# Side-chain changes in a minibinder against a Flavobacteriaceae TOBE domain

The starting design is a 76-residue helical minibinder that rests its first two helices on a TOBE domain-containing protein from Flavobacteriaceae.

Target sequence: MNELSGRIKEIKKSKSISLVKVQVEELLFSAIVIDTPETAPYLKINNPVKVVFKETEVVIALEKHLPISLQNRMEGKINAIDKDELLCRLTIETNVGIITSIITANAVNQLNLKEGQRICAMVKTNEIMLYHD

Starting design: MTPEERAARFLRYRRQAAEERPRHVRLILSYAASGDPADKRYARILALLFQPEYEFFLGDDPAYLRDWRAIVARVF

The two are predicted to dock like this:
């Protein structure tokens, strides 16, 4: 799993969920959680949190500014591509840290992905998990 | 990161997930039981948001499997 350290900067609640903005380095992550400040005391501005997401939920785009609904966008460089027959594991150096993506070998081939290439890694808001101390 | 450090991190998050799950289950079931169709649709959204995270950490836990079966019976 990918793990990044950040601090809560904004909380917007509706009914029993919250949209949480988490500052990680220069990037503001968006996460949806099944809690509010009233149900989970850790949901407080400036509290430290871990931003956690699965490698299989990391989408690779060739550029950052695409008209698609993916909110969390990490620009970076491919450091390694570990190829298997059906799946590839990409190690990516980003402005928020080193992350891993697992995508199909077909996607790697169709996008012509290479080690050293600059790309954008993207994750949906509902695939971000928040953990606290 | 060593294999031991990676395992310890996973187990820490698993414990936190296990502590929070009963509250989330009660919340989902309470929306499903309200009798309002809008609340039942909302319960379905919450269940869809809940399931992937807790399956990832608690997928082999008998308490989770019992809770998930209760949600499915009421919501889906």
């Amino acid at each position: 799993m990918n793990e990044l350290s950040g601090r809560i900067k904004e909380i917007k609640k509706s009914k029993s969920i919250s949209l949480v903005k988490v500052q990680v380095e220069e990037l503001l992550f968006s996460a949806i959680v099944i809690d509010t400040p009233e149900t989970a005391p850790y949901l407080k501005i400036n509290n430290p949190v871990k931003v956690v997401f699965k490698e299989t939920e990391v989408v690779i785009a060739l550029e950052k500014h695409l008209p698609i609904s993916l909110q969390n966008r990490m620009e970076g460089k491919i450091n390694a591509i570990d190829k298997d027959e059906l799946l590839c594991r990409l190690t990516i150096e980003t402005n928020v840290g080193i992350i891993t993506s697992i995508i199909t070998a077909n996607a790697v081939n169709q996008l012509n992905l290479k080690e050293g290439q600059r790309i954008c890694a993207m994750v949906k808001t509902n695939e971000i998990m928040l953990y606290h101390d | 990161m060593t294999p031991e450090e990676r395992a310890a991190r996973f187990l820490r998050y698993r414990r936190q997930a296990a502590e929070e799950r009963p509250r989330h289950v009660r919340l989902i079931l309470s929306y499903a039981a309200s009798g309002d169709p809008a609340d039942k649709r909302y319960a379905r959204i919450l269940a869809l948001l809940f399931q992937p995270e807790y399956e990832f950490f608690l997928g082999d836990d008998p308490a989770y499997l019992r809770d998930w079966r209760a949600i499915v019976a009421r919501v889906f």

Helix 1 runs from the target's M1 and E3, past Y131 and H132, to I34, D35 and S16. Helix 2 covers target residues K15, I32, I34, K54 and M129. All structures and outcomes here are model predictions, which real binding may not follow. Each design alters the binder and is compared with the parent sequence, the best design up to that point.

## Design 1

According to the prediction, changing H to I at position 24 gives better binding than the parent sequence. In helix 1, H24 touches target I34 and hydrogen-bonds to its backbone and to D35. Isoleucine keeps only the contact with I34, suggesting that a nonpolar fit matters more here than those bonds. The change is carried forward.

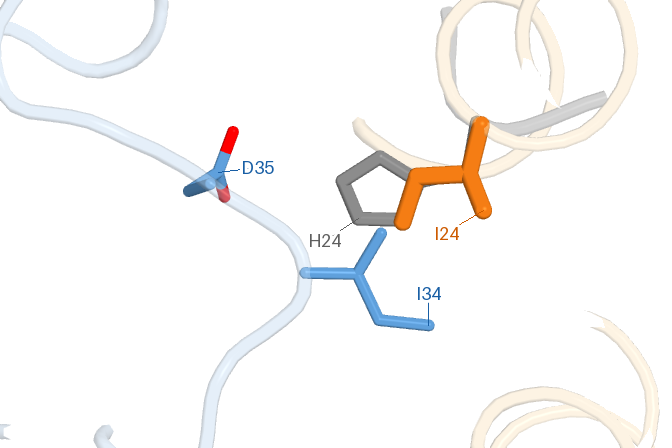
H to I at position 24 beside target I34 and D35, with the old side chain gray, the new one orange and target residues blue, as in all close-ups. The close-ups each come from a single predicted structure, whose polar contacts are dashed; the description keeps to bonds found in a majority of the models.

## Design 2

With Y to V at position 13, E to R at position 19 and E to K at position 53, predicted affinity rises. In helix 1, V13 gives up tyrosine's hydrogen bond to target E3 but lies against M1, M129 and Y131, while R19 finds no stable partner. In helix 2, K53 still touches target M129 and adds hydrogen bonds to the backbone of I32 and I128, whose carbonyls suit a lysine donor. The changes share the credit, and all are kept.

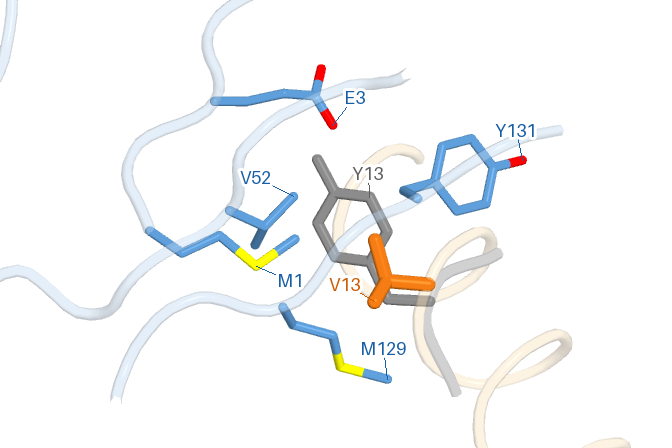
Y to V at position 13, with target M1, E3, V52, M129 and Y131.

## Design 3

The expected outcome of A to L at position 63 is no real change in binding. Neither side chain at this helix 3 position holds a contact with the target, so the extra bulk presumably has nothing to act on. The parent sequence stays.

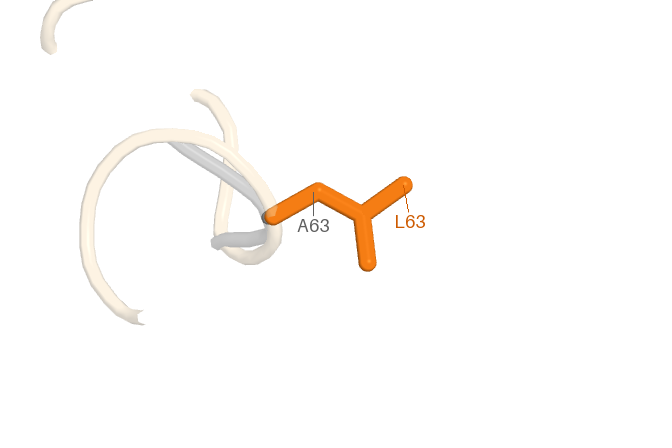
A to L at position 63, with no target residue close enough to draw.

## Design 4

The binder is changed from Y to R at position 42, and modelled binding weakens. The helix 2 tyrosine lies along target K15 and hydrogen-bonds to the backbone of S16. Arginine loses that bond and brings a positive charge close to K15, a likely source of repulsion. Binder Y31 also loses its bond to S16, and the change is dropped.

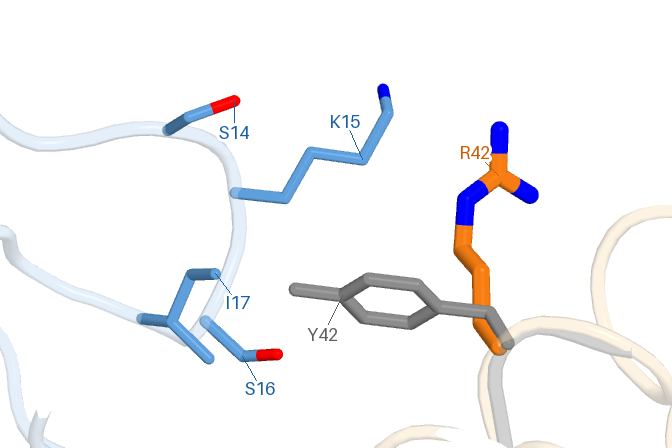
Y to R at position 42, with target S14, K15, S16 and I17.

## Design 5

Changing R to Q at position 9 is predicted to leave binding about the same. In helix 1, arginine's salt bridge with target E3 gives way to glutamine's hydrogen bonds with E3 and the M1 backbone. Neutral polar contacts apparently substitute for the charge pair. The parent sequence is retained.

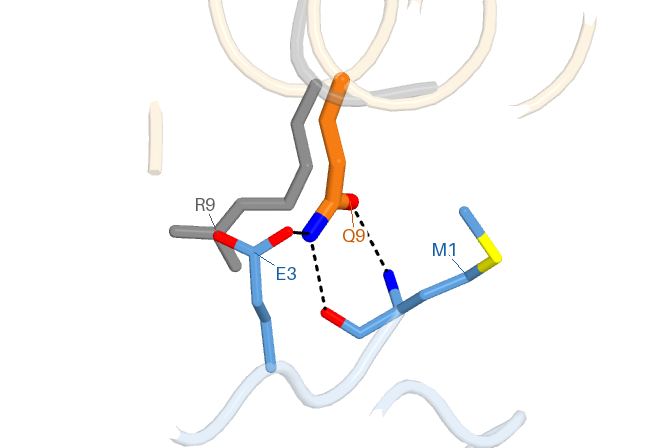
R to Q at position 9, with target M1 and E3.

## Design 6

With E to A at position 20, G to P at position 35 and P to S at position 52, computed affinity stays level. A20 removes a helix 1 negative charge near target D35, and loop position 35 remains off the interface. In helix 2, proline only grazes target K54, whereas serine hydrogen-bonds to E127. These seemingly helpful contacts bring no net benefit, and none of the changes is kept.

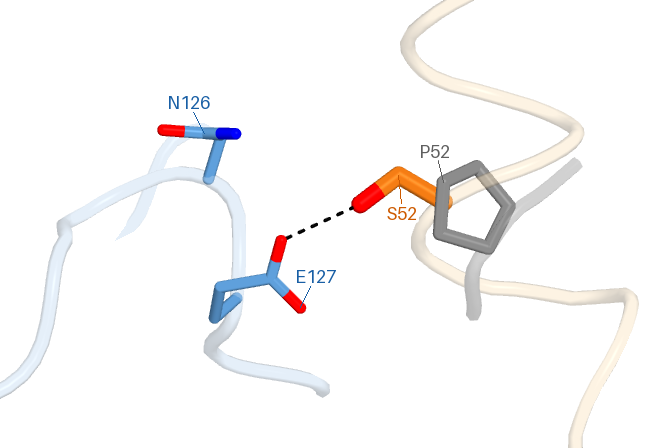
P to S at position 52, with target N126 and E127.

## Design 7

The predicted outcome of R to N at position 9, I to L at position 24 and L to F at position 49 is a large loss of binding. The short N9 scarcely reaches target M1 and E3, losing the salt bridge, while L24 still meets I34. In helix 2, F49 keeps contact with target I32 and N126 but leaves I34. Poor reach or altered shape could be responsible, and the set is discarded.

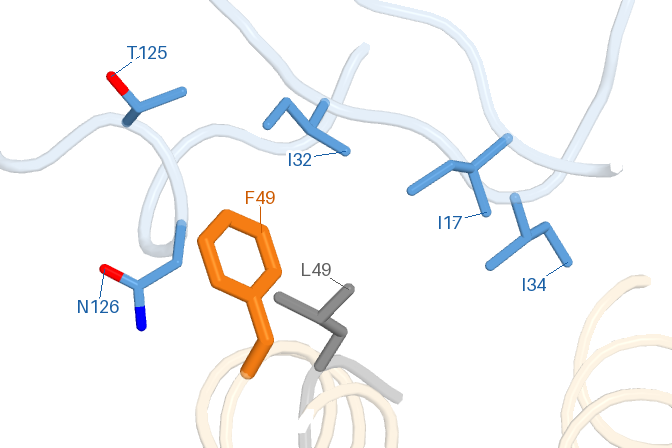
L to F at position 49, with target I17, I32, I34, T125 and N126.

## Design 8

The binder is changed from R to Y at position 12, and a severe drop in binding is predicted. In helix 1, R12 rests on target Y131, despite the like charge of K50 nearby. Tyrosine trades this for a hydrogen bond to the H132 backbone, while binder R9 loses contact with M1, and V13 with M1 and M129. The rigid ring may disturb how the helix sits, and R12 stays.

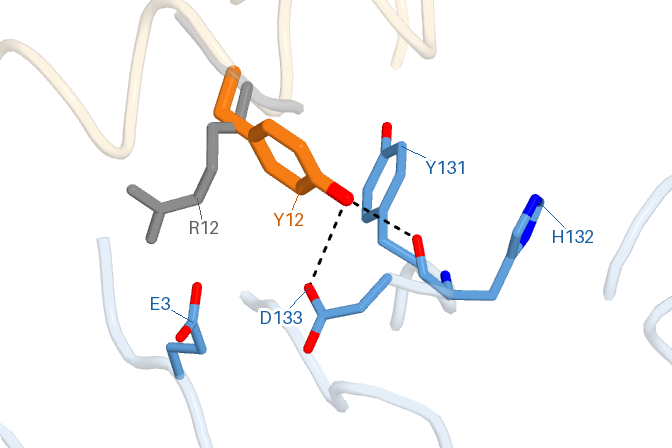
R to Y at position 12, with target E3, Y131, H132 and D133.

## Design 9

According to the prediction, F to M at position 10, Y to R at position 42 and L to M at position 49 together bind far worse than the parent sequence. M10 in helix 1 lies closer against target M1, and M49 adds I17 to leucine's contacts. R42 again faces target K15 without bonding to S16, and binder V13 loses M1 and M129. R42 alone costs less, so the methionines may add to the damage. None is kept.

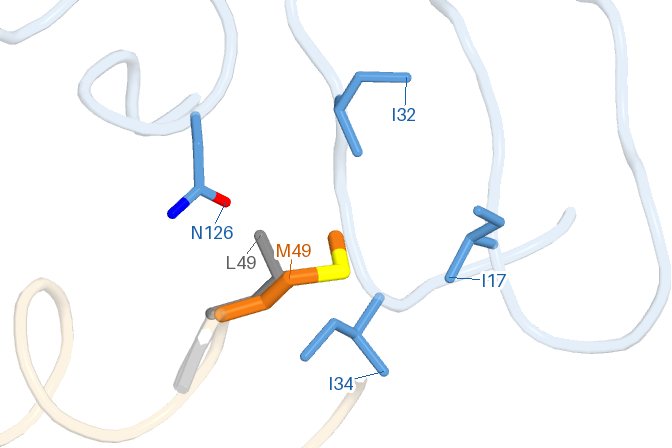
L to M at position 49, with target I17, I32, I34 and N126.

## Design 10

With R to Q at position 9, P to E at position 52 and L to R at position 65, predicted affinity goes up. Q9 exchanges the salt bridge with target E3 for a hydrogen bond to the M1 backbone. Unlike proline, E52 forms a salt bridge with target K124 and a hydrogen bond to N126, though it lies near the negative E127. R65 in helix 3 stays clear of the target. Since Q9 alone is neutral, E52 is a plausible but unproven contributor. All three enter the parent sequence.

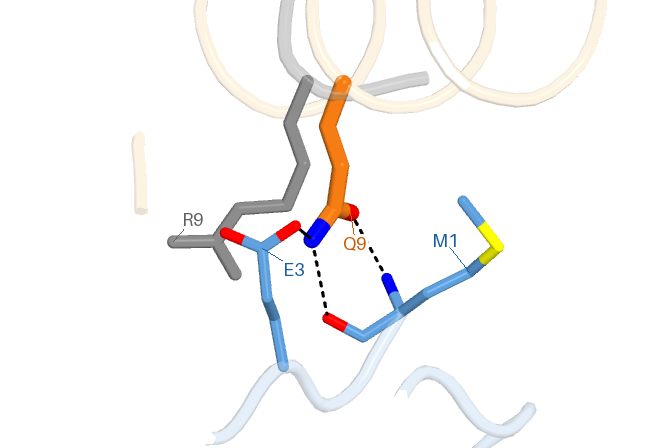
R to Q at position 9, with target M1 and E3.

## Design 11

The computed outcome of E to Y at position 20 is essentially unchanged binding. Tyrosine removes the like charge near target D35, touches the target's Y42 and hydrogen-bonds to H132. The contacts do not explain why this brings no gain, and E20 is retained.

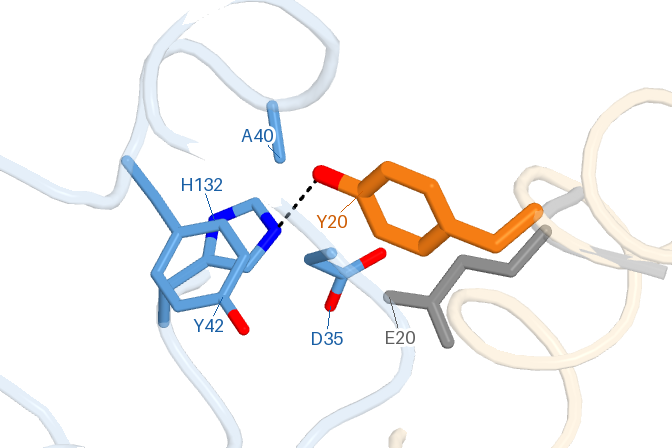
E to Y at position 20, with target D35, A40, Y42 and H132.

## Design 12

The binder is changed from Q to T at position 16, and expected binding suffers. From helix 1, Q16 lies against target Y131 and H132 and hydrogen-bonds to the L130 backbone and to both backbone and side chain of H132. Threonine seems too short to sustain this network. Binder R19 also loses the salt bridge it now makes with target D133, and the change is dropped.

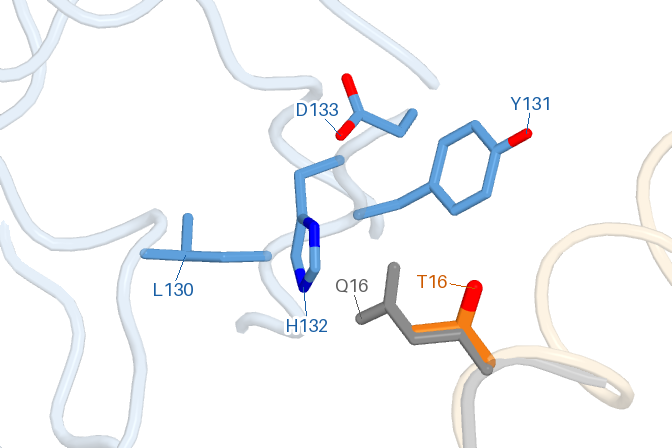
Q to T at position 16, with target L130, Y131, H132 and D133.

## Design 13

Changing F to S at position 10 is predicted to give weaker binding than the parent sequence. F10 now covers target M1, which the small, polar serine does not, and neighboring Q9 loses its hydrogen bond to the M1 backbone. The ring probably helps hold the target's N-terminus against helix 1, and F10 stays.

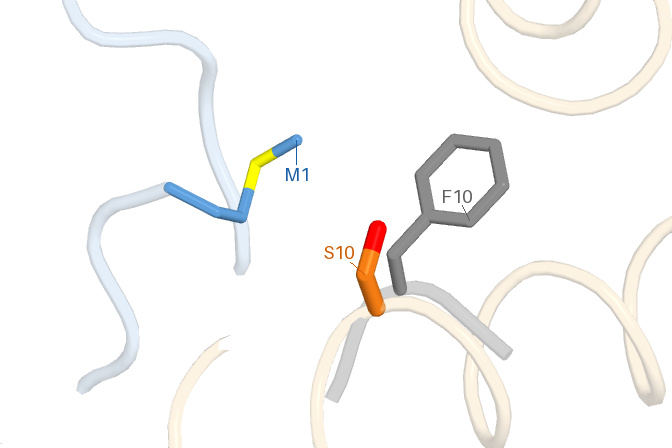
F to S at position 10, with target M1.

## Design 14

With Q to L at position 9, R to N at position 23 and F to R at position 57, modelled affinity falls sharply. L9 still touches target M1 and E3 but cannot donate a side-chain hydrogen bond. N23 in helix 1 loses arginine's salt bridge with target D35 and its contacts with I34 and T39. R57 in helix 2 keeps M129 but leaves M1. Any of these losses could matter, and the set is discarded.

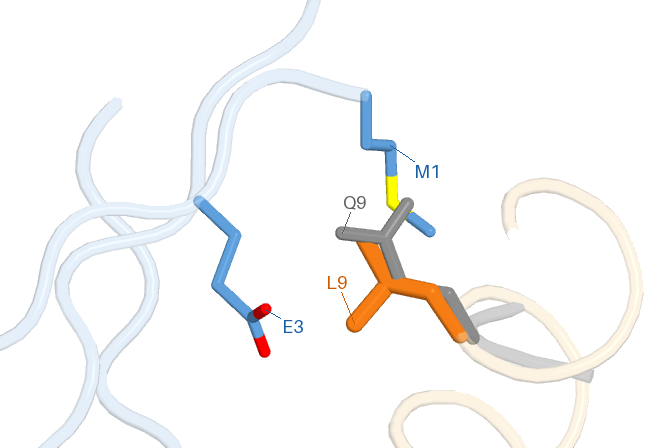
Q to L at position 9, with target M1 and E3.

## Design 15

The expected outcome of Q to E at position 9, E to D at position 20 and I to A at position 24 is much weaker binding. E9 leaves target M1 and sets a negative charge beside E3, D20 remains near D35, and A24 no longer reaches I34. Binder E52 also loses its salt bridge with target K124. Repulsion and lost nonpolar contact are both likely causes, and none of the changes is kept.

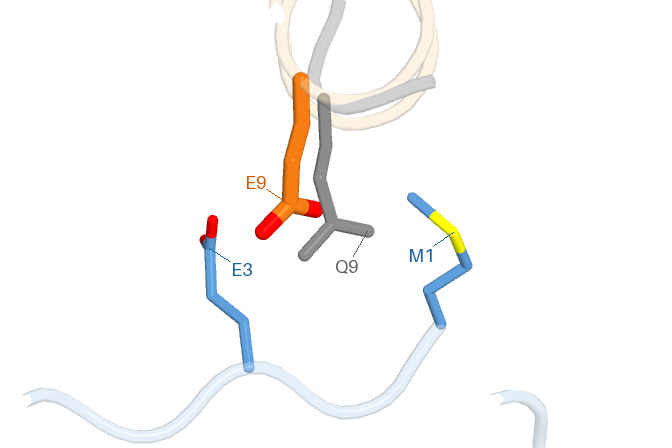
Q to E at position 9, with target M1 and E3.

## Design 16

The binder is changed from M to N at position 1, V to I at position 13 and E to S at position 52, with no net effect on predicted binding. The terminal N1 loses only a glancing contact with target M1, while I13 adds target V52 and M129 to valine's contact with Y131. S52 gives up target K124 and N126 but hydrogen-bonds to E127 and K54. Either the salt bridge is dispensable or the new contacts compensate. The parent sequence stays.

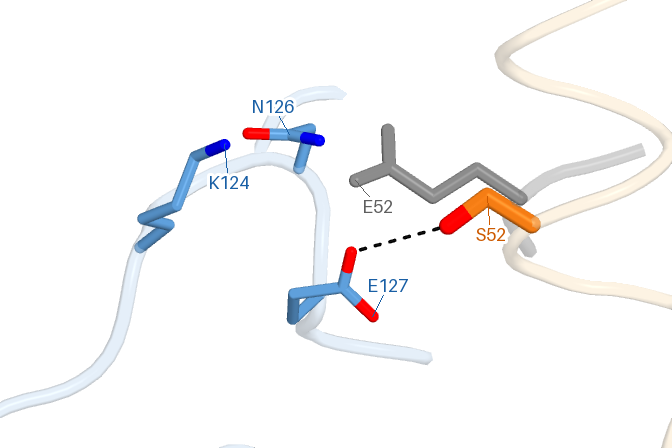
E to S at position 52, with target K124, N126 and E127.

## Design 17

According to the prediction, L to T at position 27 binds much like the parent sequence. Leucine in helix 1 rests on target S16, which threonine only brushes, so this contact seems to contribute little. The change is not kept.

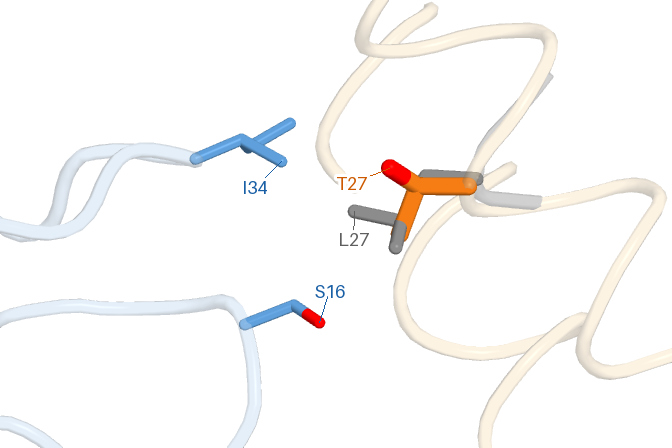
L to T at position 27, with target S16 and I34.

## What the predictions favor

The best overall is design 10, which includes the changes from designs 1 and 2. It is predicted to bind far better than the starting design, with a confidently modelled interface.

Final sequence: MTPEERAAQFLRVRRQAARERPRIVRLILSYAASGDPADKRYARILALLFQEKYEFFLGDDPAYRRDWRAIVARVF

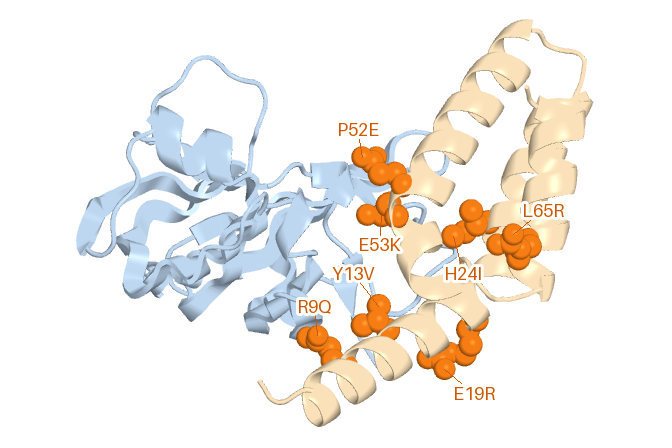
The final complex, with the target pale blue, the binder pale orange and side chains that differ from the start as orange spheres.

On helix 1, single changes show that the predictions favor a large nonpolar F10 over target M1, a flexible R12 on Y131, a long hydrogen-bonding Q16 at L130 and H132, and a nonpolar I24 against I34. On helix 2, they favor the aromatic, hydrogen-bonding Y42 beside target K15 and S16. Position 9 accepts arginine or glutamine near target M1 and E3.

Combined changes give weaker support for a branched nonpolar residue at 13, a positive R23 facing target D35, and a K53 that reaches the target backbone. The same holds for nonpolar L49 on target I32 and I34, F57 on M1 and M129, and a polar residue at 52 near K124, N126 and E127. Positions 20, 27 and 63 tolerate the substitutions tried.

The predictions disfavor a positive charge at 42, tyrosine at 12, smaller side chains at 10 and 16 and, less certainly, a negative charge at 9 or alanine at 24.